# Designing a minibinder against Spt5

The target is transcription elongation factor Spt5 from Methanocaldococcus jannaschii.

Target sequence: MIFAVRTMVGQEKNIAGLMASRAEKEQLDVYSILASESLKGYVLVEAETKGDVEELIKGMPRVRGIVPGTIAIEEIEPLLTPKKIIENIEKGDVVEIIAGPFKGERAKVIRVDKHKEEVTLELENAAVPIPITLPVEGVKIVSKHKD

Starting binder: SILEEIEKQFEGQEIIFLPMKKSEIADKLFYLLEKNLSKEAYDVVVSLYEKKDKEGKTFYGPIRKEEIEEFLKNN

Computed backbone of the complex, before any changes:
Amino acid sequence: MIFAVRTMVGQEKNIAGLMASRAEKEQLDVYSILASESLKGYVLVEAETKGDVEELIKGMPRVRGIVPGTIAIEEIEPLLTPKKIIENIEKGDVVEIIAGPFKGERAKVIRVDKHKEEVTLELENAAVPIPITLPVEGVKIVSKHKD
Amino acid sequence: SILEEIEKQFEGQEIIFLPMKKSEIADKLFYLLEKNLSKEAYDVVVSLYEKKDKEGKTFYGPIRKEEIEEFLKNN
Repeated sequence: MIFAVRTMVGQEKNIAGLMASRAEKEQLDVYSILASESLKGYVLVEAETKGDVEELIKGMPRVRGIVPGTIAIEEIEPLLTPKKIIENIEKGDVVEIIAGPFKGERAKVIRVDKHKEEVTLELENAAVPIPITLPVEGVKIVSKHKD
Repeated sequence: SILEEIEKQFEGQEIIFLPMKKSEIADKLFYLLEKNLSKEAYDVVVSLYEKKDKEGKTFYGPIRKEEIEEFLKNN
């Protein structure tokens, strides 16, 4: 089971290290610990039960608690995937939207936000020419910008 | 370069697997690494991720940039 633990922003890596040491010393059923700059104020903890995570963080400074519920591995997969897709998507590229109400439409990339992993698009066949912003996972490249 | 490829994969991340334990995150991570990295980069990551403590027990820990750079200089 995978849990999100709220932490003080900027302490994620330090807390992950403390968690690893305690889990091993106390032989808790903790399997993995993930800290990422893309997920500020949280550390992901994989454990057998929520009780293992509760014991792990007991008395630990700069930890605020466990977010209710568990996280599916599919929600974590973007954190584990290389960012080649966003680095390959550039302003001027033509993409196809693969999810949501605009599925199947083509759009030109007018902005890339690498931090948020989002692209701002101008639809080729929109009745109103307003830009839309989608996650990079919601598009695929159809044509690279030419020179 | 191999260094840039590995740095992008782990940029701003710290992933710690506890010794001798099953992990759904570990399984997914290494599956994705094998599919997405060049074989050369993948082999570097695997060789750096497996560590030994003073007692000789295997554990998996974070990969630091200095470790990557030193490994590439020596290989």

All structures and binding outcomes here are computational predictions, and none has been measured.

## The binder's first strand and the start of its second helix

Round 1 makes G12R in a binder loop, where the glycine forms a backbone hydrogen bond with target E37. Predicted binding is essentially unchanged, so the starting design remains the parent. The arginine keeps that bond and reaches the backbone of target L79, but binder Q9 and Q13 lose their hydrogen bonds to the target, which may cancel any gain.

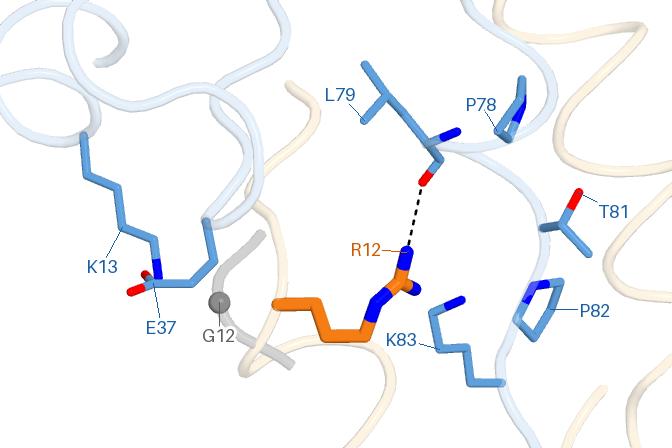
G12R near target E37 and L79, with the old side chain in gray, the new one in orange and target residues in blue. Throughout, dashed lines are the polar contacts of just the one model drawn; some don't hold up in repeat predictions, and the text doesn't count them.

Round 2 tries F17W in the binder's first strand, where the phenylalanine rests against target S32. The substitution is predicted to impair binding slightly and is dropped. The tryptophan meets target L34 and pairs with the backbone of I33, while the pose shifts and binder G12 loses its bond to target E37. The larger ring may not fit without displacing the strand.

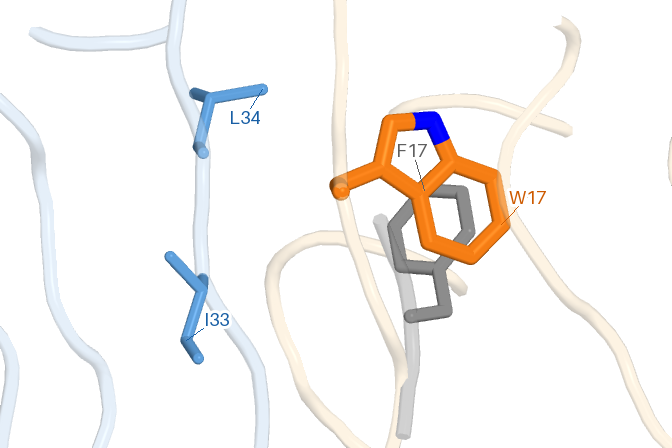
F17W with target I33 and L34, the old binder superimposed on the new pose.

In round 3, I25L alters a residue of the second helix that sits among target I2, E46, I76 and L80 and bonds to E46 through its backbone. Predicted binding holds level, and I25 stays. The leucine touches target L34 instead, suggesting that this mostly nonpolar patch accepts more than one aliphatic shape.

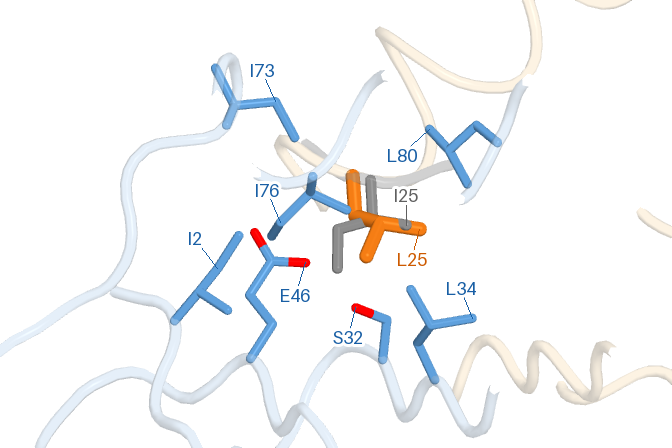
I25L among target I2, L34, E46, I76 and L80.

Round 4, S23L, replaces a loop serine that hydrogen-bonds to target E46. It is predicted to impair binding, though with some doubt, and is not kept. Leucine only grazes E46, and the binder's backbone bonds to target A35 and E37 disappear. A small hydroxyl group probably suits the carboxylate better than a hydrocarbon does.

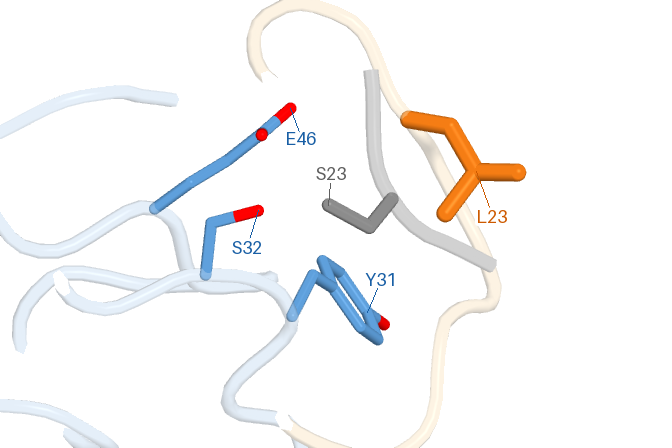
S23L beside target Y31, S32 and E46.

## Binder loops and the paired strands

Round 5 introduces T58P at a loop position with no lasting contact with the target. This is predicted to improve binding greatly, and the variant becomes the parent. The proline lies against target E24, and binder K21 gains a salt bridge to target D29, although binder Q9 loses its bond to target L80 and binder L18 leaves target A20. Proline restricts the backbone, so it may hold the loop in a shape that fits this surface.

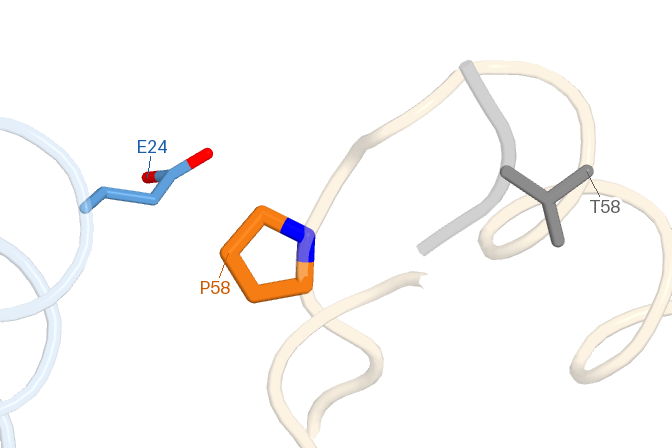
T58P next to target E24, the old binder superimposed on the new pose.

Round 6 makes I16F, at a strand residue that touches target A16 and A20 and pairs with the backbone of target I33. The change is predicted to impair binding severely, so I16 stays. The ring keeps those contacts and adds target G17, but binder L18 loses target V30, and binder K21 loses target D29 and Y31. The space against the target's helix seems too shallow for a ring, which may lever neighboring residues away.

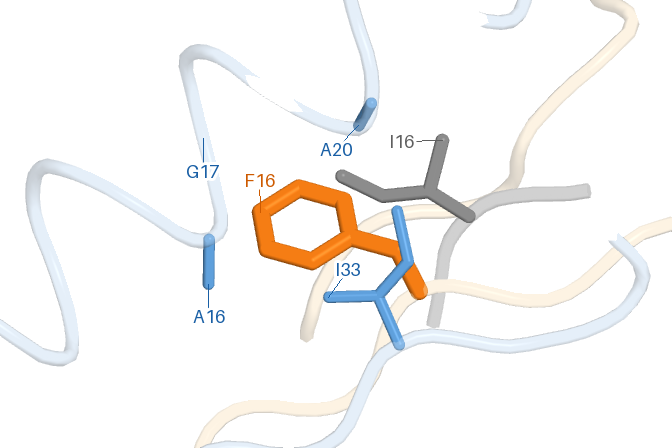
I16F with target A16, G17, A20 and I33.

Round 7 tests G12Y, again at the glycine whose backbone bonds to target E37. Tyrosine is predicted to impair binding and is discarded. It preserves the bond, touches target E37, E117 and E137, and hydrogen-bonds to E117, while binder E14 parts from target K13. These mostly added contacts do not explain the result.

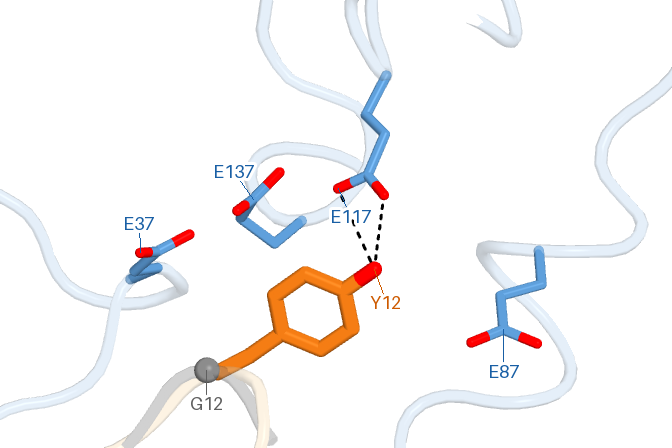
G12Y among target E37, E87, E117 and E137.

In round 8, Q13I replaces a strand glutamine that hydrogen-bonds to the backbone of target L79. The substitution is predicted to improve binding and joins T58P in the parent. Isoleucine gives up the bond and settles against target L34 and S36, with no contact changes elsewhere. A β-branched, nonpolar side chain favors strand geometry and can cover L34, which plausibly outweighs the lost bond.

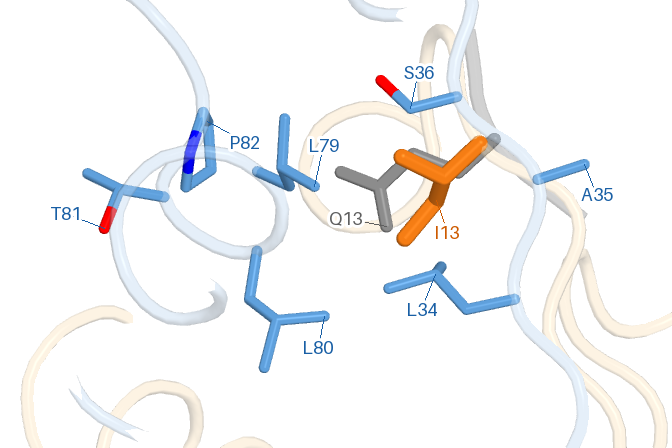
Q13I near target L34, S36 and L79.

## The target helices flanking the strands

Round 9 tries L18M in the loop after the strand, where the leucine contacts target E24, V30 and Y31 and shares a backbone bond with Y31. Binding is predicted to stay about the same, and the parent keeps L18. Methionine retains these contacts and extends to target A20 and A23. The cost of ordering a more flexible side chain may offset its reach.

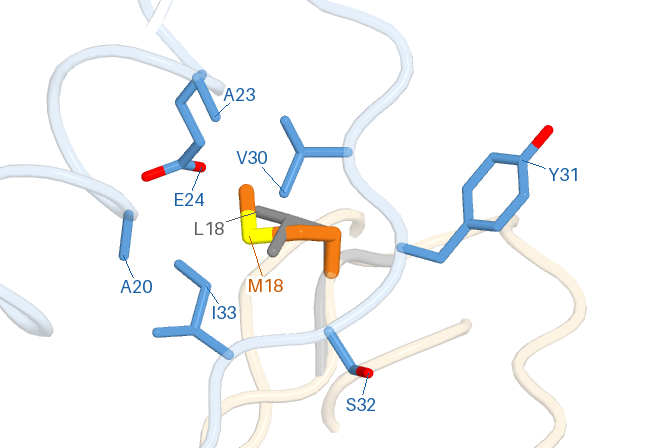
L18M with target A20, A23, E24, V30 and Y31.

Round 10 makes K28R in the second helix, where the lysine lies along target I73, E77 and L80 and forms a salt bridge with E77. Although it conserves charge, the substitution is predicted to impair binding sharply and is rejected. Arginine keeps the salt bridge and the I73 contact but no longer fits closely against E77 or L80, and binder I13 and K21 lose contacts too. The fit of lysine's hydrocarbon stem therefore seems to matter beyond its charge.

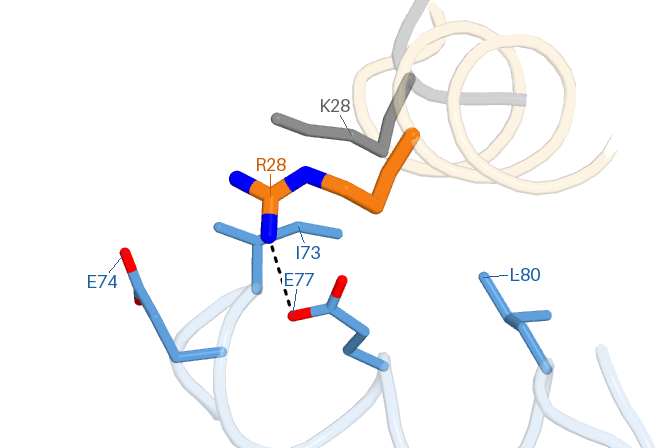
K28R beside target I73, E77 and L80.

Round 11 brings L18Y to the leucine that touches target E24, V30 and Y31. Tyrosine is predicted to impair binding greatly, leaving the parent as it is. The backbone bond to Y31 survives and a hydrogen bond forms to the backbone of target A20, but the leucine's packing is gone. Binder P58 also loses target E24, and binder I16 loses target A16. Satisfying the hydroxyl may hold the ring where it cannot fill the site.

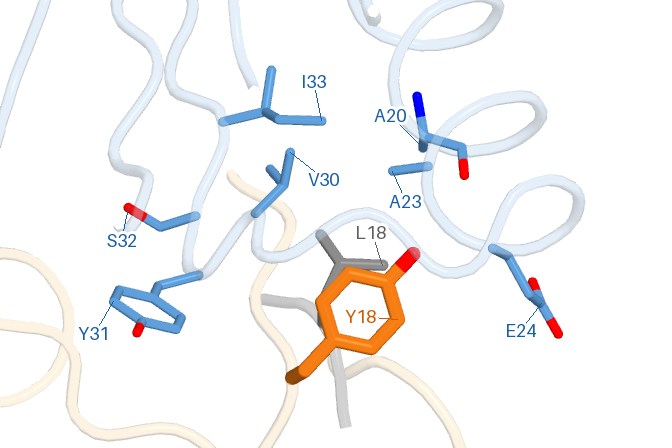
L18Y with target A20, E24, V30 and Y31.

In round 12, L18W replaces the same leucine, still set against target E24, V30 and Y31. There is no clear change in predicted binding, and L18 is retained. Tryptophan keeps those contacts, adds target A20, A23 and I33, and hydrogen-bonds to target E24, while losses elsewhere include binder K21's salt bridge. Size alone is thus unlikely to explain the tyrosine result, and the tolerated residues all stay against V30 and Y31.

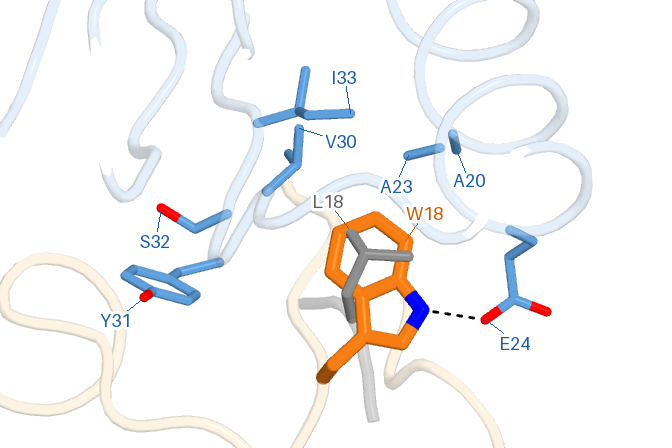
L18W among target A20, A23, E24, V30, Y31 and I33.

## The strand edge at target L34 to S36

Round 13 makes I13L, where the parent's isoleucine touches target L34 and S36. The prediction is neutral for binding, so I13 stays. Leucine keeps S36 and trades L34 for target L80. Since it does about as well without β-branching, nonpolar character may matter more here than exact shape.

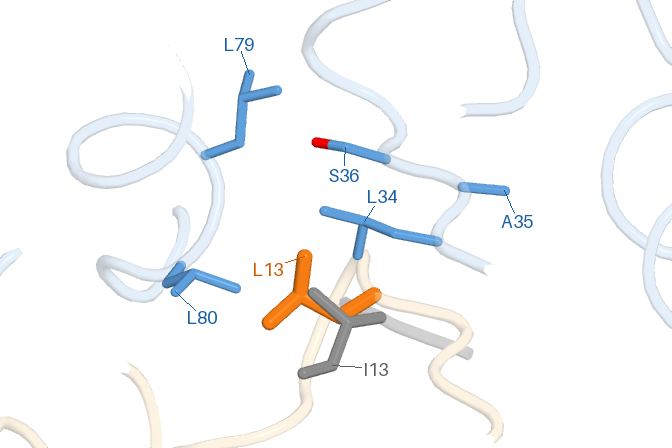
I13L near target L34, S36 and L80.

Round 14 tests E14L, at a strand glutamate that leans on target K13 and pairs with the backbone of target A35. Leucine is predicted to improve binding slightly and is carried forward. Its contacts are the same, so they offer no clear explanation. One possibility is that leucine better suits the hydrocarbon part of K13, with which the glutamate makes no salt bridge.

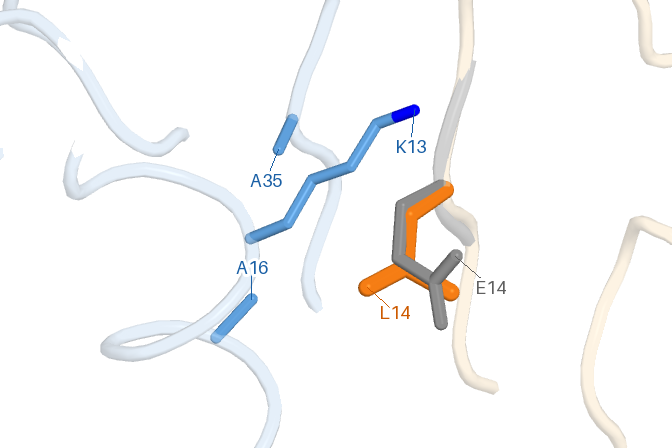
E14L with target K13, A16 and A35.

## The whole interface

The best design is Q13I+E14L+T58P. Together, these substitutions are predicted to improve binding greatly over the start, and the interface is modelled with confidence.

Final binder: SILEEIEKQFEGILIIFLPMKKSEIADKLFYLLEKNLSKEAYDVVVSLYEKKDKEGKPFYGPIRKEEIEEFLKNN

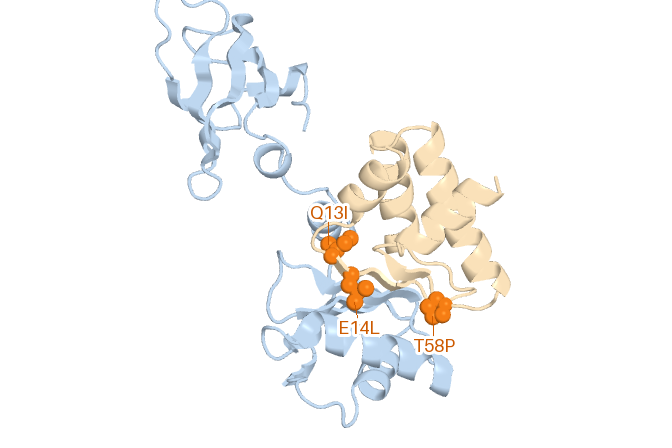
The final complex, with the target in pale blue, the binder in pale orange and the side chains of Q13I+E14L+T58P as orange spheres.

The predictions favor a binder whose positions 12, 14, 16 and 18 form backbone hydrogen bonds with target E37, A35, I33 and Y31. Along this stretch they favor mostly aliphatic side chains: isoleucine or leucine at 13, leucine by a small margin at 14, and isoleucine at 16 against target A16 and A20. Position 18 can be leucine, methionine or tryptophan, each of which covers target V30 and Y31. Proline at binder position 58, beside target E24, gives the largest predicted gain and comes with a salt bridge from binder K21 to target D29.

In and near the binder's second helix, the models favor lysine at 28 across target I73, E77 and L80, isoleucine or leucine at 25, and probably serine at 23 for target E46. They weigh most heavily against phenylalanine at 16, tyrosine at 18 and arginine at 28, plainly against tyrosine at 12, and mildly against tryptophan at 17. Larger side chains that add contacts while disturbing existing ones bring no predicted benefit.